# Mutating a nanobody at the surface of ClpS

The nanobody covered a patch of ClpS, the ATP-dependent Clp protease adaptor from Bacteroidota, formed by helices and an adjoining loop. The helices presented aromatic and aliphatic side chains among polar ones, while the loop offered acidic residues and exposed backbone.

Target sequence, possibly one domain of the protein: MKEKSKVHESIDSGKNKIWSLTLYNDDIHTFDYVIKALIEVCGHDFVQAEQCAFITHYKGRCQVRTGEREDLKPMKERLVVKELKAIIE

Starting nanobody: QVQLQESGGGLVQAGGSLRLSCAASGQISGIFAMGWFRQAPGKEREFVALIFRRSGGTYYADSVQGRFTISRDNAETTVYLQMNSLKPEDTAVYYCAAGRGETGLGRDFFKYWGQGTQVTVSS

Co-folded model of the target and the binder:
Amino acid sequence: MKEKSKVHESIDSGKNKIWSLTLYNDDIHTFDYVIKALIEVCGHDFVQAEQCAFITHYKGRCQVRTGEREDLKPMKERLVVKELKAIIE
Amino acid sequence: QVQLQESGGGLVQAGGSLRLSCAASGQISGIFAMGWFRQAPGKEREFVALIFRRSGGTYYADSVQGRFTISRDNAETTVYLQMNSLKPEDTAVYYCAAGRGETGLGRDFFKYWGQGTQVTVSS
């Protein structure tokens, strides 16, 4: 599910909270490494992964997925296994 | 090493347009992205626009979104910045910059820089 444009806007109100999986910058991993991880774990296409890697670098962090916490949890765990700093928030 | 050469700067009236070019030469095969920065007198250098060399994806600073367009030639060795609806605030030296994919995410990505080209927008 590639929802770069999915914002925390509730048109219908009152449903489950939509969570964000956020990647944070580090000074260890290369752009190539991060791009590959985002494609494998988060289902990004190549352009999306490139943009998220650059945003993570430039802004310090990037929202890489949204959804229910239970759906994001295994993705977060896989990113952590790859030694990337990822937080569900 | 990579050499970057800007051209196309000049003087233009507010509301006008200008197109900058940046030609890359040398060991360009590993260049991941090319882009533009600018620096006005007495201010810090700021990001303007970026294009990913392989995919063609783009990213823009908020201050130029909708007015500036970054593009590249078919050989992917020259990058252009089309600047429309220019304002006096766009007056700056514009620098072409490039970075490699092997760069660590937390380090300075843009390691190659041109000499800069002056853009002056008169009111």

All structures were predicted, and effects on binding were computed from their interfaces rather than measured. Numbering runs sequentially along each chain, without an antibody scheme. Each candidate was made from the best design so far, the reference, and compared with it.

## F52L

The binder's F52, in CDR2, rested against target E50, Q51 and F54. Changing it to leucine gave a large predicted loss. No reliable pose emerged, but the smaller side chain probably could not cover this stretch of helix as a flat ring did.

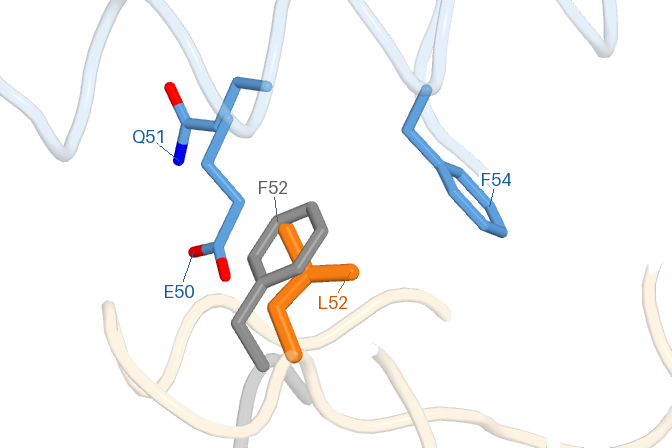
F52L beside target E50, Q51 and F54, with the old side chain gray, the new one orange and target residues blue. In every panel, a dashed line is a polar contact in that particular model; the text goes by what most predictions agree on, which may be fewer bonds.

## Y59E

Y59, also in CDR2, lay against target F54, I55 and Y58. With glutamate there, the modelled interaction got much weaker. The complex could not be placed with confidence, plausibly because a charge had replaced a ring on a largely hydrophobic surface.

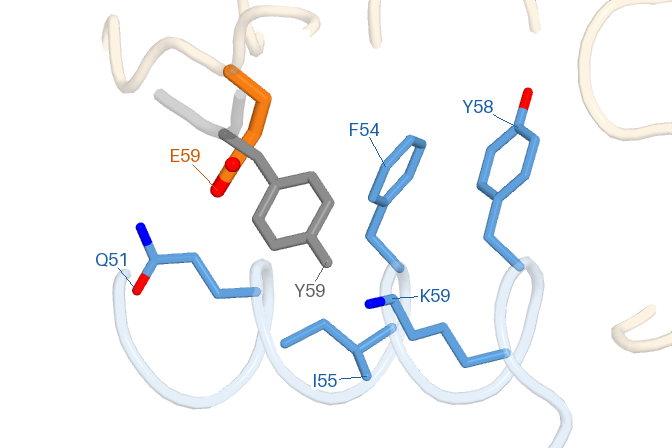
Y59E with target Q51, F54, I55, Y58 and K59.

## F52L and G106T

This candidate paired leucine at binder position 52, over target E50, Q51 and F54, with threonine at CDR3's G106, whose backbone hydrogen-bonded to that of target D26. Predicted affinity was far lower, and the pose was uncertain. F52L alone had done comparable damage, so little could be learned about the threonine.

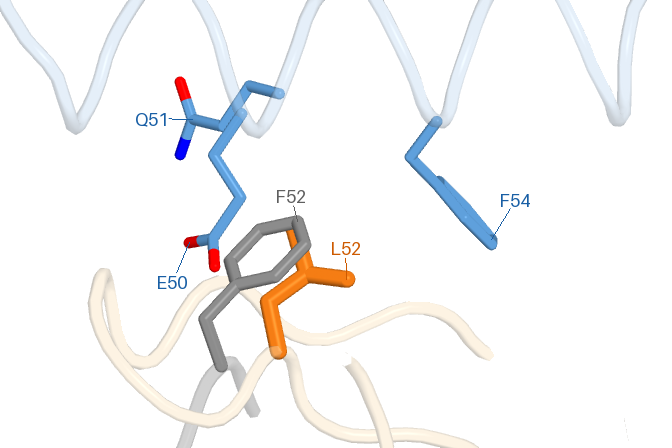
F52L with target E50, Q51 and F54.

## Y59F and F109W

Y59F removed the hydroxyl from the binder ring touching target F54, I55 and Y58, while F109W enlarged a CDR3 ring touching target F31 and H57. The pair was predicted to diminish binding. No dependable pose was available to show whether the missing hydroxyl, the added bulk or both were responsible.

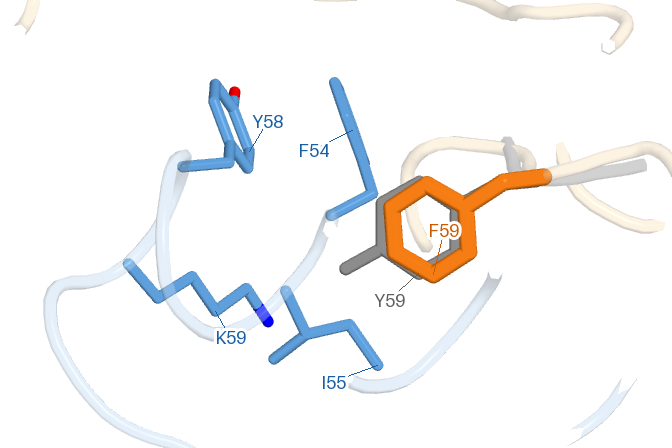
Y59F with target F54, I55, Y58 and K59.

## Y59D

Aspartate took the place of the binder's Y59 against target F54, I55 and Y58. This candidate was predicted to bind far more weakly and had no trustworthy pose. As with glutamate, the likely explanation was lost ring contact together with a carboxylate poorly suited to nonpolar neighbours.

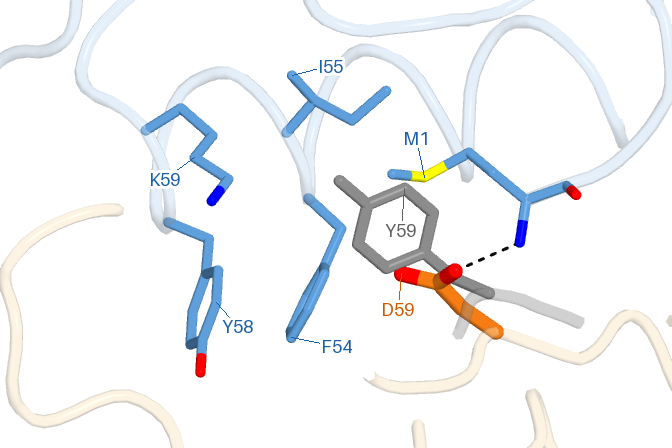
Y59D with target M1, F54, I55, Y58 and K59.

## L105M

The binder's L105 reached from CDR3 into a pocket lined by target N25, F31, V34, A53, T56 and H57, with its backbone hydrogen-bonded to H29 and H57. Methionine here brought a predicted gain and became part of the reference.

M105 kept those contacts and added target T30. Its longer, unbranched side chain may have fitted the pocket more comfortably. The gain came even though binder T103 and G106 lost backbone bonds to target F31 and D26, and binder F109 lost touch with target H57.

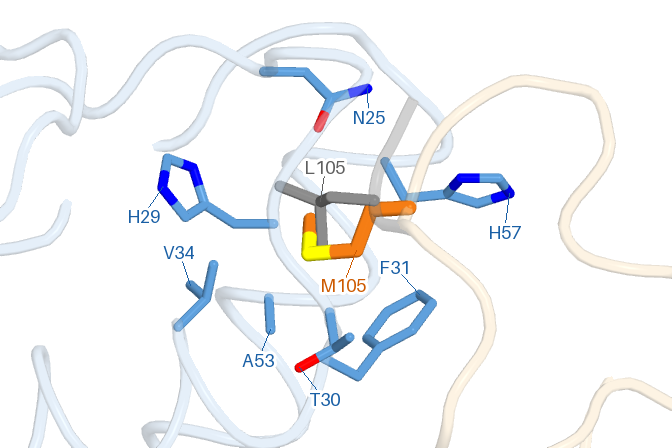
L105M among target N25, H29, T30, F31, V34, A53 and H57.

## S55G

In CDR2, S55 touched target F46 and hydrogen-bonded to target E50. Trimming it to glycine was predicted to diminish binding sharply. No convincing pose was found. Glycine has no hydroxyl to offer a carboxylate, and it may also have loosened the loop.

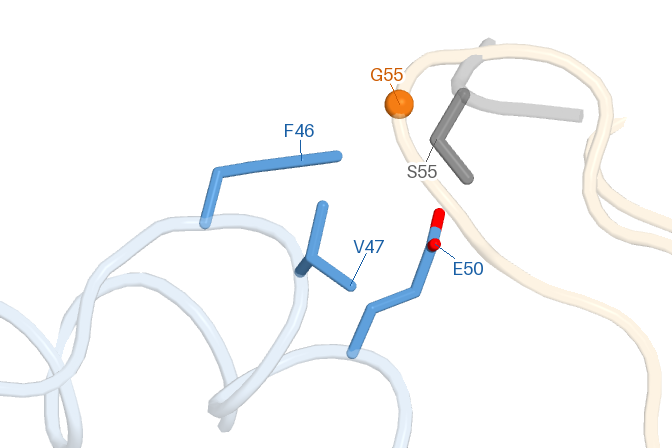
S55G laid onto the earlier design's pose, with target F46, V47 and E50.

## E102T and G104K

Both CDR3 residues made only glancing contact, E102 with target T30 and G104 with the target loop from D27 to T30. With threonine and lysine in their places, the modelled interaction got stronger, and both were carried forward.

The new residues still only grazed the target, T102 now also reaching D32 and K104 reaching F31. Elsewhere, binder G101 regained backbone bonds to target F31 and D32, and binder F32 regained contact with target E50. Removing an acid and adding a base may have suited the target's nearby aspartates, but neither mutation could be credited alone.

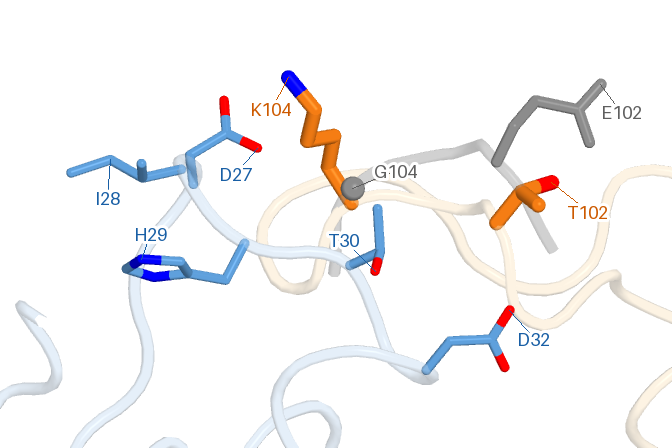
G104K and E102T with target D27, I28, H29, T30 and D32.

## G101I and F109W

The binder's G101 bonded to the backbone of target F31 and D32, and its F109 touched target F31 and H57. Introducing isoleucine and tryptophan, respectively, left predicted affinity lower.

I101 kept the backbone bonds and added contact with target F31, D32 and I35. W109 added target F54 and a hydrogen bond to H57, while binder T103 stopped leaning on target F31. The richer contacts did not explain the loss. F109W had now appeared in two weaker candidates, but never by itself.

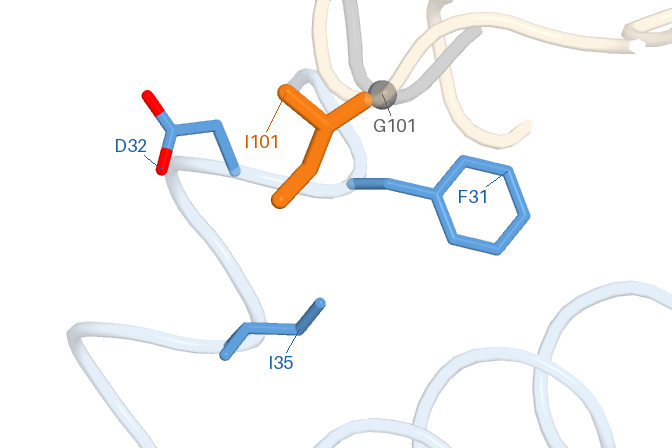
G101I with target F31, D32 and I35.

## F32L

CDR1's F32 sat against target F31, I35 and E50. The leucine candidate was predicted to bind more tightly and became the reference. L32 touched the same residues, while binder F52 lost contact with target F54. A smaller hydrophobic side chain may have settled more easily here, though the contacts gave no clear reason.

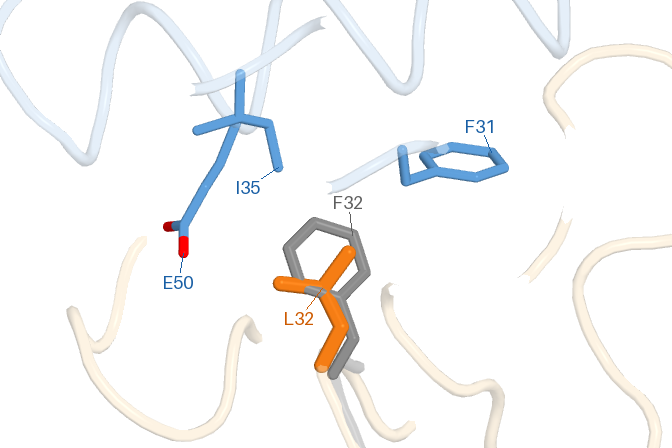
F32L with target F31, I35 and E50.

## F109R

Arginine replaced the binder's F109, which lay against target F31 and H57. The result was a large predicted loss. R109 touched and hydrogen-bonded to H57 but left F31, and binder F110 came away from target F54. The new bond apparently could not compensate for putting a charge among these aromatic rings.

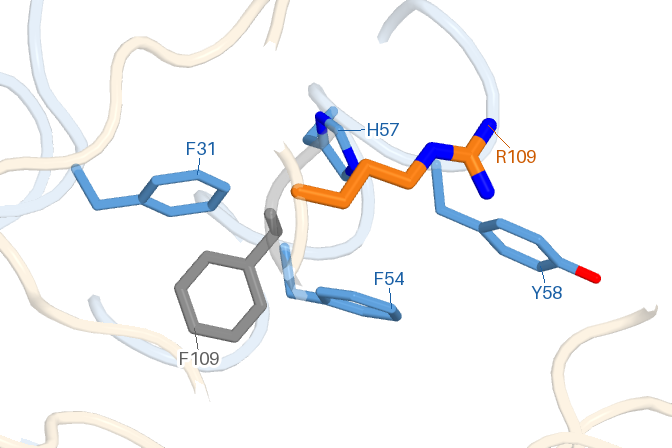
F109R with target F31, F54, H57 and Y58.

## F109L

The same binder phenylalanine, on target F31 and H57, was next changed to leucine. Predicted affinity was about the same, so the reference stood. L109 kept F31 and traded H57 for F54. Binder F110 lost target F54, and binder K104 gained target H29.

Since F110 lost the same contact with both arginine and leucine, that alone was unlikely to explain arginine's large effect. Nonpolar cover for target F31 seemed more important.

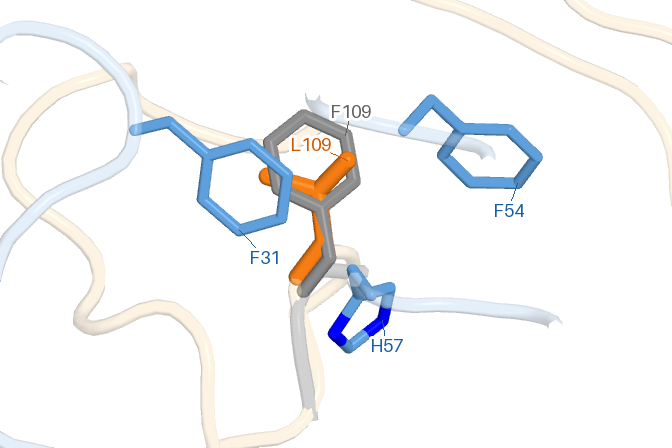
F109L with target F31, F54 and H57.

## I28L

The binder's I28, in CDR1, had no consistent contact with ClpS. Leucine left the modelled interaction essentially unchanged and was not kept. It also stayed clear of the target, as might be expected for a conservative swap outside the interface.

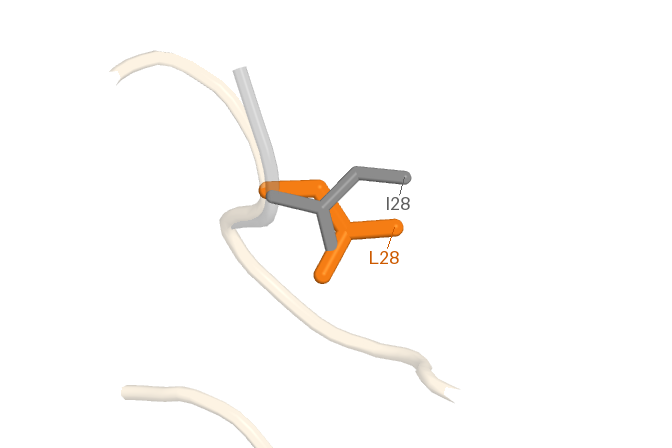
I28L, with no target residue close enough to draw.

## M34I

M34, another CDR1 residue without a lasting target contact, became isoleucine. There was no appreciable predicted gain or loss, and methionine stayed. I34 made no stable contact either, and the nanobody seemed to accommodate either hydrophobic side chain.

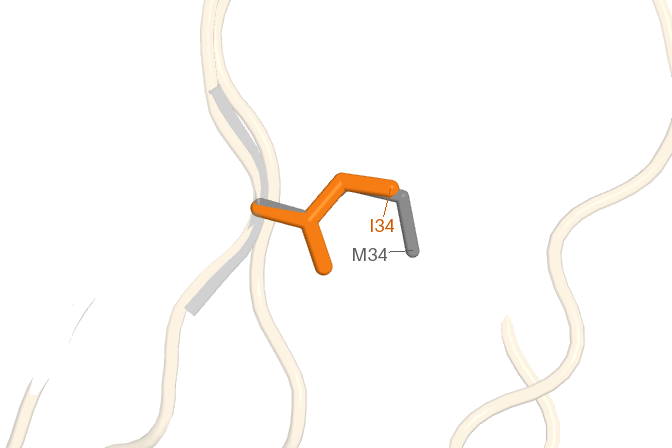
M34I, with no target residue near enough to show.

## K111G

CDR3's K111, which did not steadily engage the target, was cut back to glycine. The candidate was predicted to bind about as tightly as the reference and was not adopted. G111 likewise stayed off the target, suggesting that this lysine's charge contributed little.

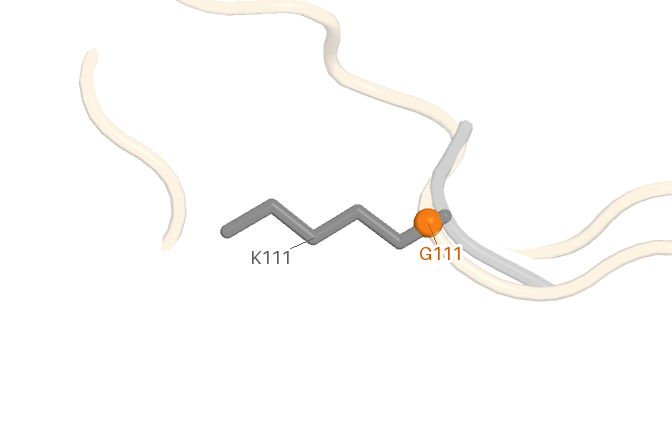
K111G, with no target residue within drawing range.

## T58K

The binder's T58, in CDR2, hydrogen-bonded through its backbone to target Q51. Substituting lysine made no real difference to predicted affinity, and threonine was retained. K58 made the same bond, which presumably depended little on the side chain.

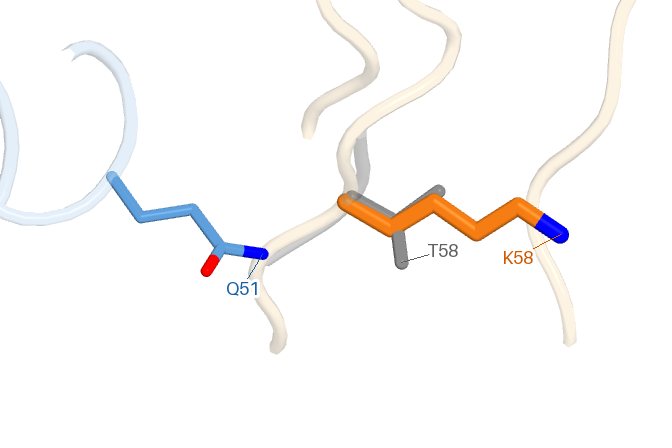
T58K with target Q51.

## F110W

F110 in CDR3 leaned on target F54. With tryptophan there, predicted binding held roughly level, and the reference remained. W110 gave up F54 and hydrogen-bonded to target Y58. Binder F47, a framework residue, lost target F54 and Y58, while binder F52 exchanged target Q51 for F54. The gains and losses seemed to cancel.

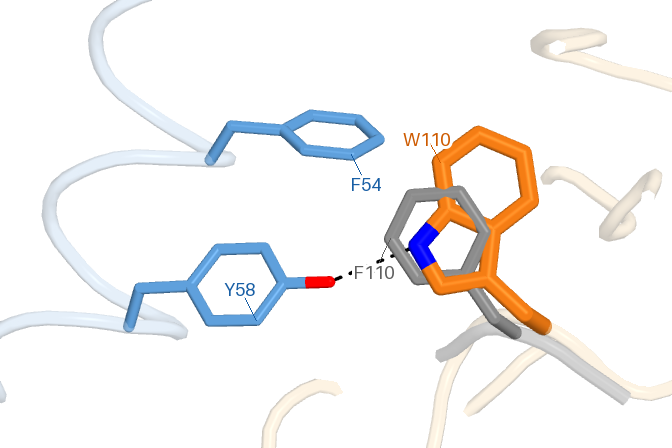
F110W with target F54 and Y58.

## Y59L and G106V

Leucine replaced the binder's Y59 on target F54, I55 and Y58, and valine replaced its G106, whose backbone bonded to target D26 and D27. The modelled interaction became much weaker.

L59 touched only target Q51, and V106 pressed against both aspartates without the hydrogen bonds. Binder T58 lost its bond to Q51, and the rings rearranged: binder F47 left target F54, binder F52 and F109 moved onto it, and F109 left target H57. Either mutation could have been responsible, since each removed its own set of interactions.

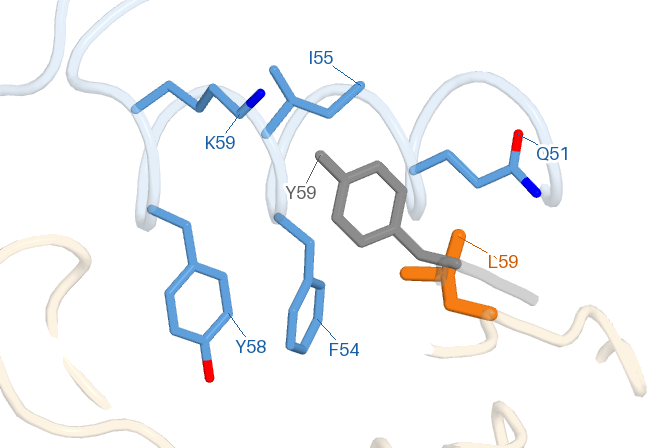
Y59L with target Q51, F54, I55, Y58 and K59.

## The final design

The best design carried F32L, E102T, G104K and L105M. Its predicted affinity was far higher than that of the starting nanobody, and its interface was modelled with confidence.

Final sequence: QVQLQESGGGLVQAGGSLRLSCAASGQISGILAMGWFRQAPGKEREFVALIFRRSGGTYYADSVQGRFTISRDNAETTVYLQMNSLKPEDTAVYYCAAGRGTTKMGRDFFKYWGQGTQVTVSS

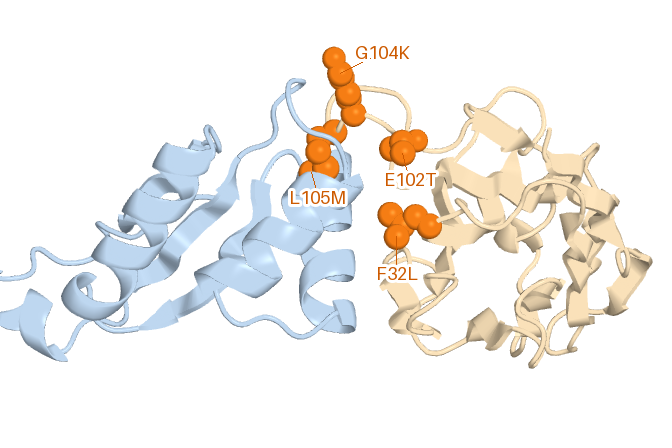
The final complex, with the target pale blue, the binder pale orange and side chains that differ from the start as orange spheres.

## What this target wants from a binder

The predictions favored a CDR3 anchored in the pocket formed by target F31, V34, A53, T56 and H57, with methionine preferred to leucine at binder position 105. Around it, the backbone of binder G101, T103, M105 and G106 hydrogen-bonded to the target's loop and neighbouring helices, and binder R107 formed a salt bridge with target D27. Threonine at 102 and lysine at 104 were favored as a pair.

On the helical surface, the predictions favored phenylalanine at binder position 52 against target E50 and Q51, serine at 55 bonded to E50, and tyrosine at 59 over F54, I55 and Y58. Binder F47, L50 and F110 completed the cover of target F54. Target F31 suited nonpolar partners, with leucine preferred at binder position 32 and either phenylalanine or leucine at 109. The swaps at binder positions 28, 34, 58, 110 and 111 made little difference.

The predictions argued against acids at binder position 59, arginine at 109, leucine at 52 and glycine at 55. Larger residues at G101 and G106, tryptophan at 109, and phenylalanine or leucine at 59 appeared only in paired mutations with lower predicted affinity, so they warranted caution, though none was shown to be responsible by itself.